Designing a minibinder for a Bacillus Panacea domain protein

The target was a Panacea domain-containing protein from Bacillus, possibly a single domain of it. Its binding site was a mostly helical surface with adjoining loops, where nonpolar side chains lay among polar and acidic ones.

Target sequence: MAKIYSFQKRGETMQAVEMKSSVTSIENVAKLFLTYDSMTHKKLQKLCYYAYAWHLTLLKKPLFNEKFQAWVHGPVSPELYQQYKNHGWREIPQVDTFSTEDFDRSVSDLIDAVYASYGHLSGDELELLTHEEAPWLSARNGLPNHAPSQEVIKDEVIGNYYSKLFESGQND

Starting binder, 77 residues: MDRRRIRRLKRRLLRLLLRAILLLMEGSSESEEQIAKILDRIETVYEQVVEAAGSENPQMEIVARIYRRLKARLRNS

Folding the sequences together gives this model.
């Protein structure tokens, strides 16, 4: 069995295929969030962060391969930053349509749930929320609030924190 | 003021929706009783959010869609 999988997918080992085929890109997640409404770049970053964090926590897989860094204003993907930095402080326009047929239904449901729960908050309110949580705080490692950092927020810390948060509300 | 109550209700709703998503994804062996309990809790919190904030926004329509999909699982189980 293992030989057959490796042989059939010589250029795509079973491990490599599973890593690539099980996730999407941050660009696709961002476009899905933009189907709900226009929003600032800051808000979009934080919604993508929470989608990543909850997907990692509940499904035990990274939603996308792009990593978040512990910037002054909360978790930021440099890849998404480069894509949308030209909007500055202005809102990124809503996307009229975006097909979710290529998404696993569970992924689109998760993104829906994240928006239903966080989408009423502004980018500034989401920033403040991330500033209170261990993943961002741990990566800051005691730096002053205004000190710049590009430290990557580790998946282990994300999973540990949000697992505890999820389980603490079991009796909701 | 209602914003603090809405934030608390939304956090509770998040956890319930996440549990619903896990049930939808795993083909769970969870009992019909457990699924029905989660559906009831979503209904209760949904009504509380509507009371506190209003009913006509994109976020609450999303909640309704997830609810209907989980309820359909009861008919298929």
């Amino acid at each position: 069995m293992a030989k057959i999988y490796s042989f059939q997918k010589r250029g795509e080992t079973m491990q490599a295929v599973e890593m690539k085929s099980s996730v999407t890109s941050i660009e696709n997640v961002a476009k899905l969030f933009l189907t709900y409404d226009s929003m600032t770049h800051k808000k979009l970053q934080k919604l993508c962060y929470y989608a990543y964090a909850w997907h990692l926590t509940l499904l035990k897989k990274p939603l996308f391969n792009e990593k978040f860094q512990a910037w002054v204003h909360g978790p930021v993907s440099p890849e998404l930053y480069q894509q949308y930095k030209n909007h500055g402080w202005r809102e990124i326009p809503q996307v009229d349509t975006f097909s979710t047929e290529d998404f696993d239904r569970s992924v689109s449901d998760l993104i829906d749930a994240v928006y239903a729960s966080y989408g009423h908050l502004s980018g500034d309110e989401l920033e403040l929320l991330t500033h209170e949580e261990a993943p961002w705080l741990s990566a800051r490692n005691g730096l002053p609030n205004h000190a710049p950092s590009q430290e990557v927020i580790k998946d282990e810390v994300i999973g540990n924190y949000y697992s505890k948060l999820f389980e603490s509300g079991q009796n909701d | 003021m209602d914003r603090r109550r809405i934030r608390r209700l939304k956090r509770r709703l998040l956890r319930l929706l996440l549990r619903a998503i896990l049930l939808l994804m795993e083909g769970s062996s969870e009992s019909e009783e457990q699924i029905a309990k989660i559906l009831d809790r979503i209904e209760t919190v949904y009504e509380q959010v509507v009371e506190a904030a209003g009913s006509e926004n994109p976020q609450m329509e999303i909640v309704a869609r997830i609810y209907r999909r989980l309820k359909a699982r009861l008919r298929n189980s």

All structures and outcomes here were computed, so they describe predicted binding rather than measurements. Each step edited the template, meaning the best binder so far, and was compared with it.

Step 1. Leucine 14 to valine, with isoleucine 62 to methionine, scored far below the template, which was kept. No reliable bound arrangement emerged. In helix 1, Leu14 had packed against target Trp54, Ser117 and Tyr118; in helix 3, Ile62 had met target Tyr36, Asp112, Tyr115 and Ala116. Valine is shorter than leucine and less suited to helices, but this pair could not separate the causes.

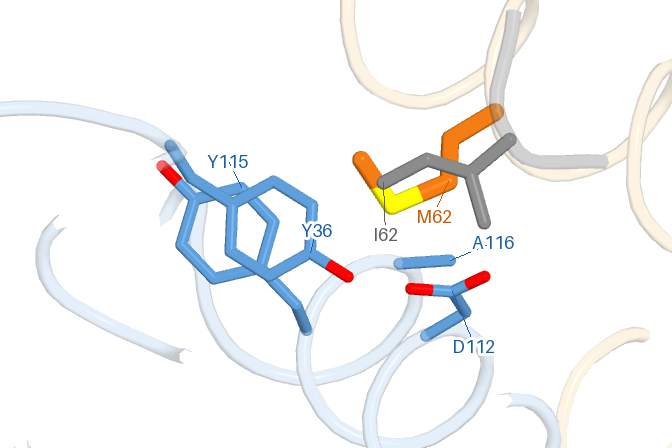
Isoleucine 62 to methionine near target Tyr36, Asp112, Tyr115 and Ala116, with the old side chain gray, the new one orange and target residues blue. Only one of the repeated predictions is pictured each time, with dashes for its possible hydrogen bonds; the text counts only contacts that most of the models share.

Step 2. Lysine 10 to tyrosine scored far above the template and replaced it. The helix 1 lysine had touched target His120 and hydrogen-bonded to the Ala116 backbone. Tyrosine gave up that bond and lay against Ser117 and His120, a patch its broad ring may have covered better. Binder Arg7 also gained a salt bridge to target Glu132.

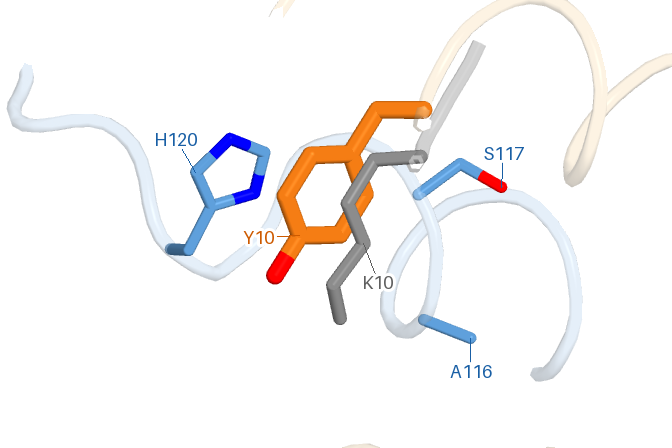
Lysine 10 to tyrosine beside target Ala116, Ser117 and His120.

Step 3. Arginine 11 to methionine and leucine 24 to glutamine together scored above the template, and both were carried forward. Position 11 traded packing on target Leu165 for glancing contact with Trp54 and Tyr118, while position 24 remained peripheral, near target Asp109. These light contacts explained little, although binder Leu14 newly reached target Ala113, and binder Leu18 reached target Leu110.

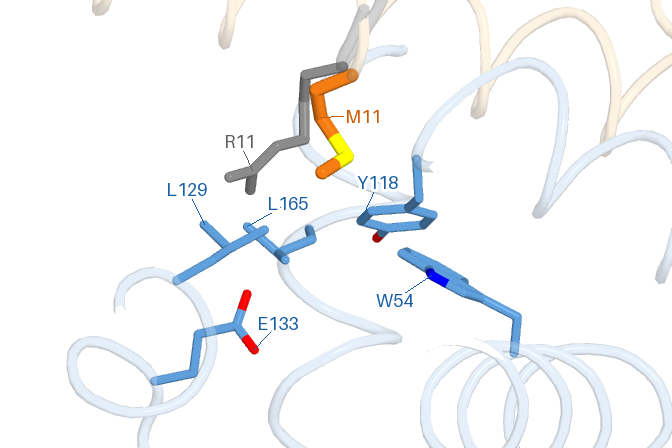
Arginine 11 to methionine among target Trp54, Tyr118 and Leu165.

Step 4. With methionine 25 to alanine and glutamine 59 to proline, the design scored below the template and was dropped. Met25 had rested on target Leu59 and Ser106, whereas the small alanine only grazed Ser106. In helix 3, proline turned faint contacts into packing on target Tyr115, Ala116, Gly119 and His120. Either edit could have been responsible.

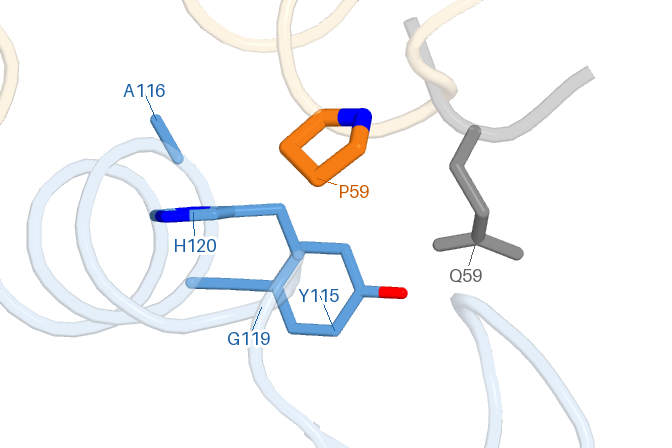
Glutamine 59 to proline near target Tyr115, Ala116, Gly119 and His120, with the old binder overlaid on the new pose.

Step 5. Leucine 14 to proline, paired with arginine 73 to lysine, scored far below the template and was discarded. The complex could not be modelled with confidence. Proline lacks the backbone NH that a helix needs, so it probably distorted helix 1 where leucine had met target Trp54 and Tyr118. Lysine kept the charge of Arg73, which had bridged to target Asp109 and Asp112, but had less reach.

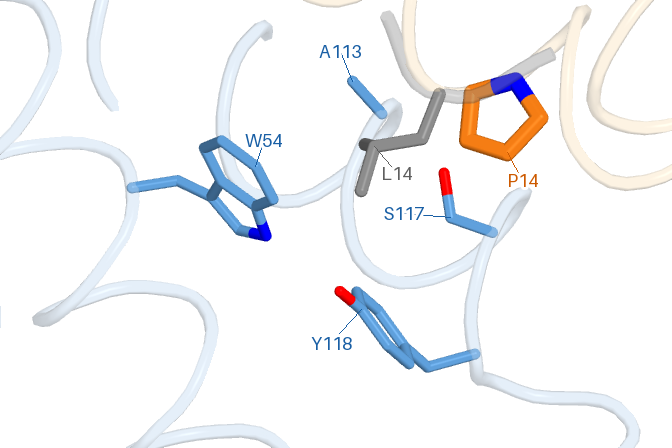
Leucine 14 to proline by target Trp54, Ala113, Ser117 and Tyr118.

Step 6. Arginine 3 to glutamine scored level with the template, which stayed. Arg3 had paired with target Glu125 in the starting design, but by now neither side chain held a lasting contact, so the charge seemed dispensable.

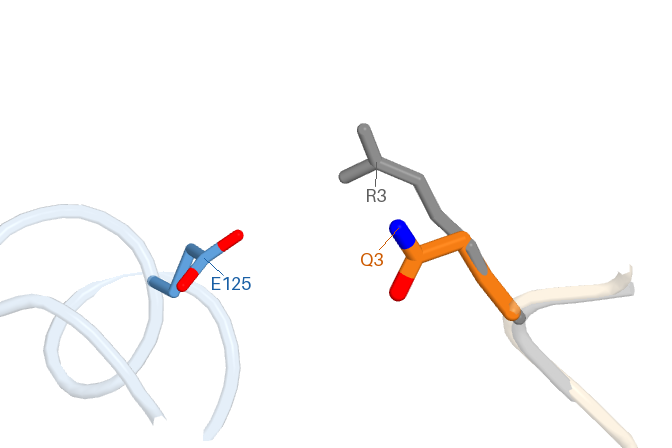
Arginine 3 to glutamine, shown with target Glu125.

Step 7. Glutamine 59 to lysine plus arginine 65 to tyrosine made little difference, and neither was kept. Lysine formed a salt bridge with target Asp37, which glutamine had only brushed, while position 65 lost its faint contact with target Tyr36. Exposed salt bridges compete with water, which may explain the lack of gain.

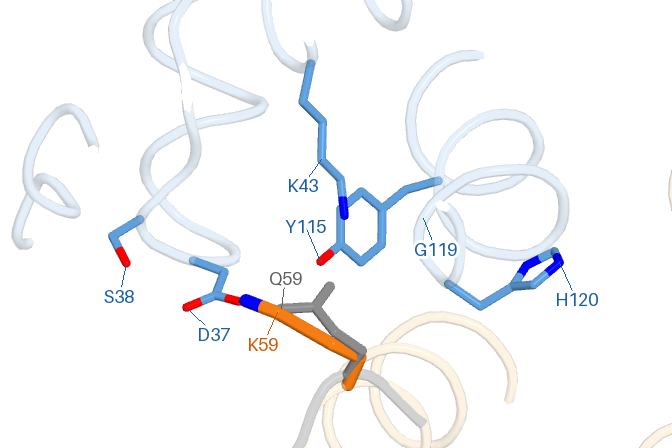
Glutamine 59 to lysine near target Asp37, Lys43 and Tyr115.

Step 8. Arginine 3 to alanine and isoleucine 62 to methionine scored about even with the template and were set aside. Position 3 still had no steady partner. Methionine lost contact with target Asp37 but preserved the packing on Tyr36 and Tyr115. Its tolerance here suggested that Val14 had caused the drop in step 1.

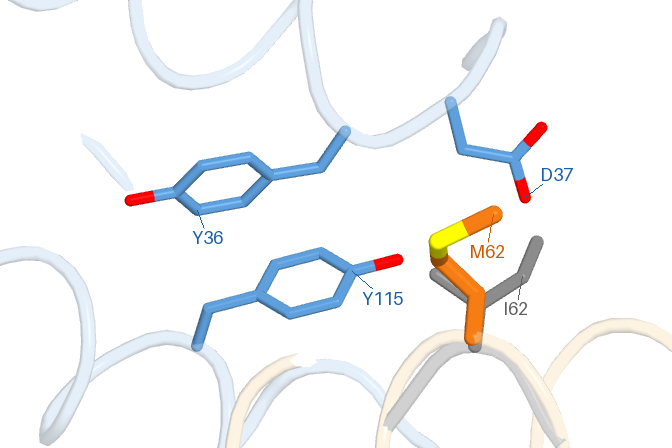
Isoleucine 62 to methionine against target Tyr36, Asp37 and Tyr115.

Step 9. On its own, glutamine 59 to proline scored below the template and was not retained. Proline again packed on target Tyr115, Ala116, Gly119 and His120, but binder Leu18 lost target Phe166, and binder Arg15 lost its hydrogen bond to the target's Leu165 backbone. The rigid ring may have shifted the binder at the expense of helix 1. This edit could account for step 4, leaving the cost of Ala25 unknown.

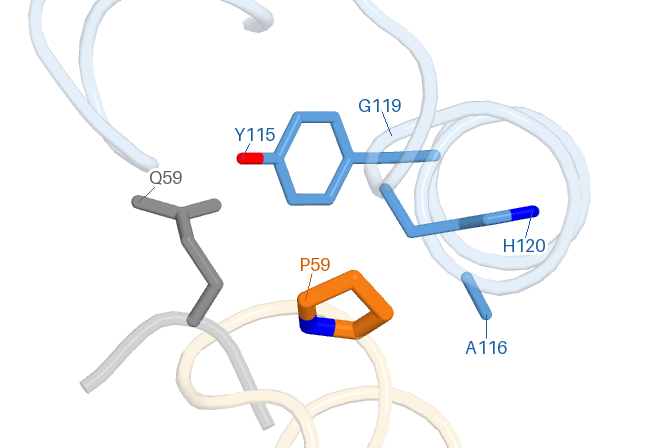
Glutamine 59 to proline beside target Tyr115, Ala116, Gly119 and His120, with the old binder superposed on the new pose.

Step 10. Tyrosine 10 to lysine, combined with glutamine 24 to isoleucine, scored far below the template, so both were rejected. Lysine still packed on target Ser117 and His120, and added hydrogen bonds to His120 and the Ala116 backbone. Isoleucine lost glutamine's light contact with target Arg105 and Asp109. The local contacts did not explain so large a fall, but step 2 pointed to the missing ring.

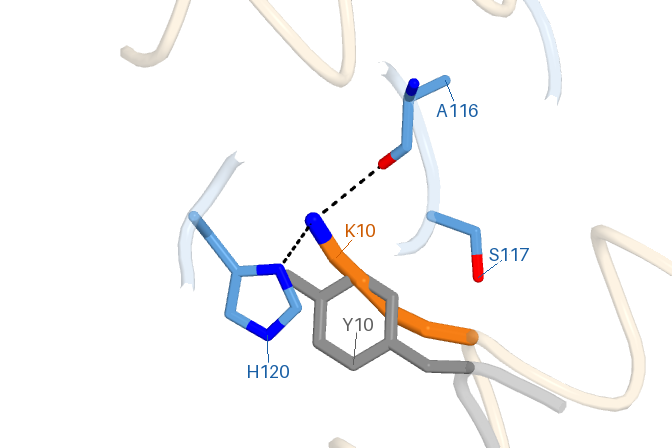
Tyrosine 10 to lysine near target Ala116, Ser117 and His120.

Step 11. Leucine 13 to methionine with glutamine 24 to arginine roughly tied the template, which remained. Like leucine, methionine only skimmed target Ala116. Arginine packed against target Arg105, bringing like charges together. New backbone hydrogen bonds to Arg105 from binder Asn76 and Ser77 may have offset any repulsion.

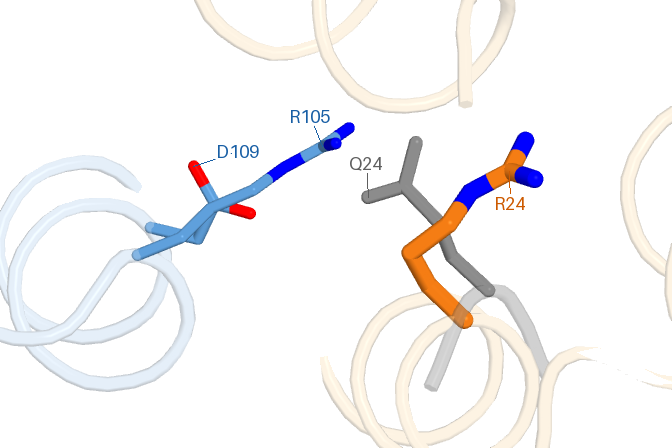
Glutamine 24 to arginine beside target Arg105 and Asp109.

Step 12. The pair leucine 14 to glutamate and leucine 16 to threonine scored far below the template and was abandoned. Glutamate hydrogen-bonded to target Trp54 and Tyr118, but those bonds probably could not repay the cost of burying a charge among aromatic rings. Threonine lost leucine's contact with target Asp172, and the salt bridge from binder Arg12 to that residue also disappeared.

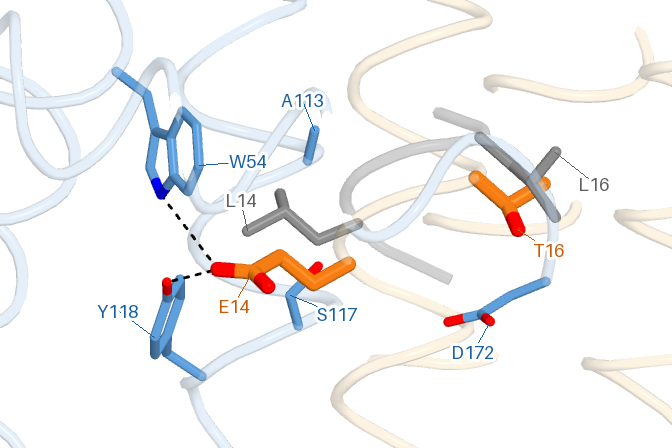
Leucine 14 to glutamate and leucine 16 to threonine, with target Trp54, Ser117, Tyr118 and Asp172.

Step 13. Arginine 69 to leucine and leucine 74 to histidine, both in helix 3, scored below the template and were not adopted. Arg69 had formed a salt bridge with target Asp112, and Leu74 had grazed target Arg105 and Asp109. Neither replacement kept a steady contact. Removing a positive charge from this acidic patch was a plausible cause, though histidine could also have disturbed the fold.

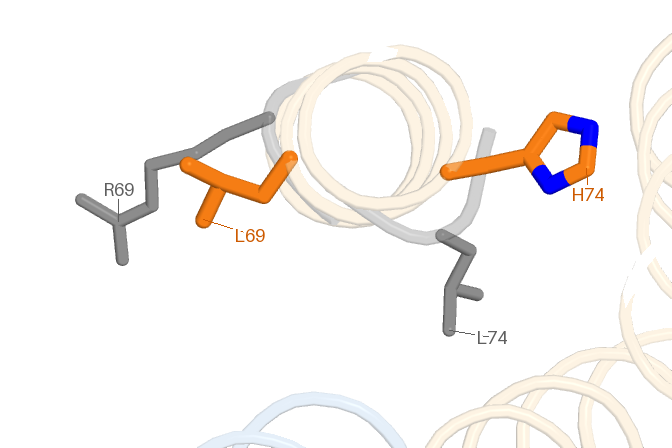
Arginine 69 to leucine and leucine 74 to histidine, with the old binder overlaid on the new pose and no target residue near enough to draw.

Step 14. A design carrying leucine 16 to isoleucine and leucine 22 to tryptophan scored below the template, which was retained. Isoleucine lost contact with target Asp172. Leu22 had packed on target Leu58 and Phe166, but tryptophan kept only Leu58, perhaps because it was too bulky to settle against both.

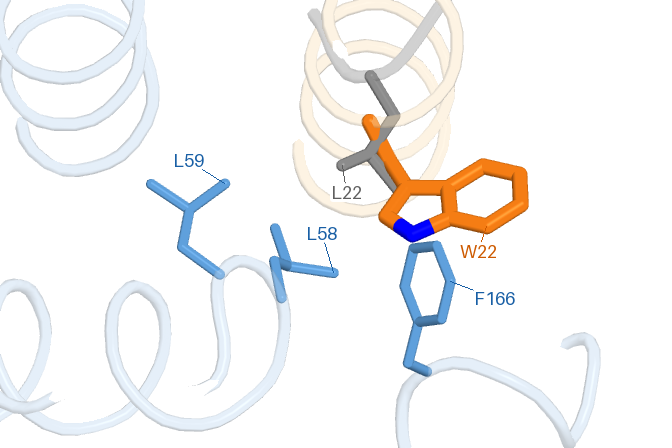
Leucine 22 to tryptophan near target Leu58, Leu59 and Phe166.

Step 15. Arginine 7 to glutamine scored on a par with the template and was left out. The salt bridge from step 2 had not persisted, and arginine only brushed the target around Tyr118, His120 and Leu129. Glutamine made no steady contact, apparently at little cost.

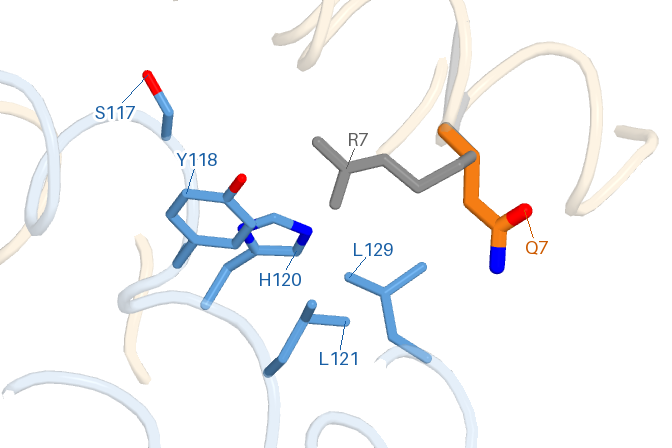
Arginine 7 to glutamine near target Tyr118, His120, Leu121 and Leu129.

Step 16. Leucine 13 to lysine, together with leucine 22 to glutamine, scored far below the template and was turned down. Lysine replaced a marginal contact with a hydrogen bond to the target's Ala116 backbone. Glutamine still touched target Leu58 and Phe166, but its polar amide probably suited them poorly. Neither edit was tested alone.

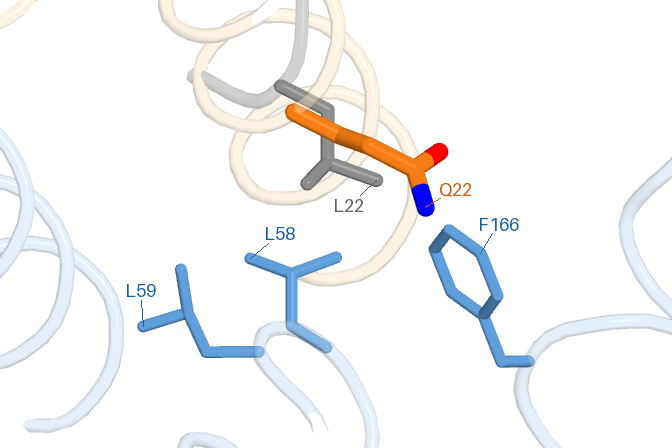
Leucine 22 to glutamine beside target Leu58, Leu59 and Phe166.

Step 17. Tyrosine 10 to lysine with leucine 13 to phenylalanine scored about the same as the template, which stood. Lysine hydrogen-bonded to target His120 but lost Ser117, while phenylalanine packed on target Ala116 and Ser117, which leucine had barely reached. Compared with step 10, this suggested that a ring one helical turn away could stand in for Tyr10.

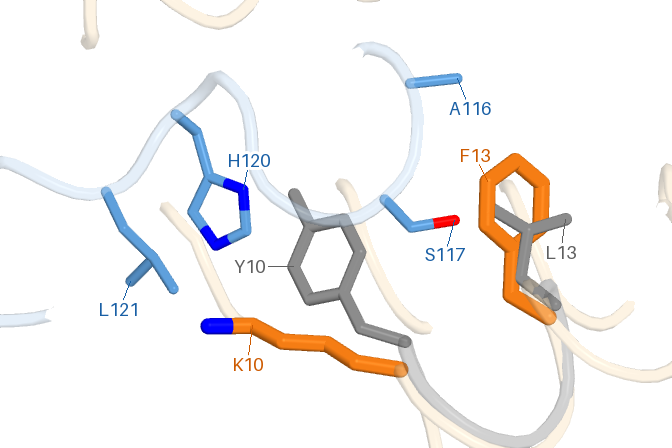
Tyrosine 10 to lysine and leucine 13 to phenylalanine by target Ala116, Ser117 and His120.

The best design was the template from step 3, carrying lysine 10 to tyrosine, arginine 11 to methionine and leucine 24 to glutamine. It scored far above the start, with a confidently predicted interface.

Final binder: MDRRRIRRLYMRLLRLLLRAILLQMEGSSESEEQIAKILDRIETVYEQVVEAAGSENPQMEIVARIYRRLKARLRNS

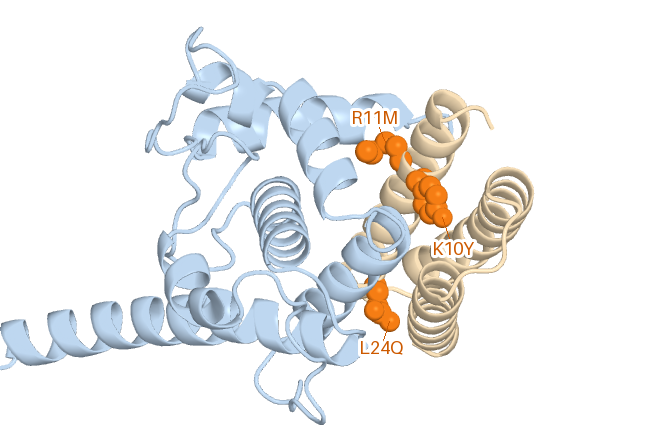
The final complex, with the target pale blue, the binder pale orange and side chains that differ from the start as orange spheres.

For this target, the predictions favored a nonpolar face on helix 1. Binder Leu14, Leu18 and Leu22 covered target Trp54, Tyr118, Leu58 and Phe166, with an aromatic ring alongside near target Ser117, from position 10 or possibly 13. On helix 3, isoleucine or methionine at position 62 suited target Tyr36 and Tyr115. Arginines met the acidic borders: binder Arg12 and Arg15 at target Asp172, and binder Arg69 and Arg73 around target Asp109 and Asp112. Binder positions 3 and 7 mattered little.

The predictions disfavored proline at binder position 59. On the evidence of paired edits, they also argued against valine, proline or glutamate at 14, a bulky or polar residue at 22, and loss of the charge at 69. Added hydrogen bonds did not appear to make up for giving up well-fitted nonpolar side chains.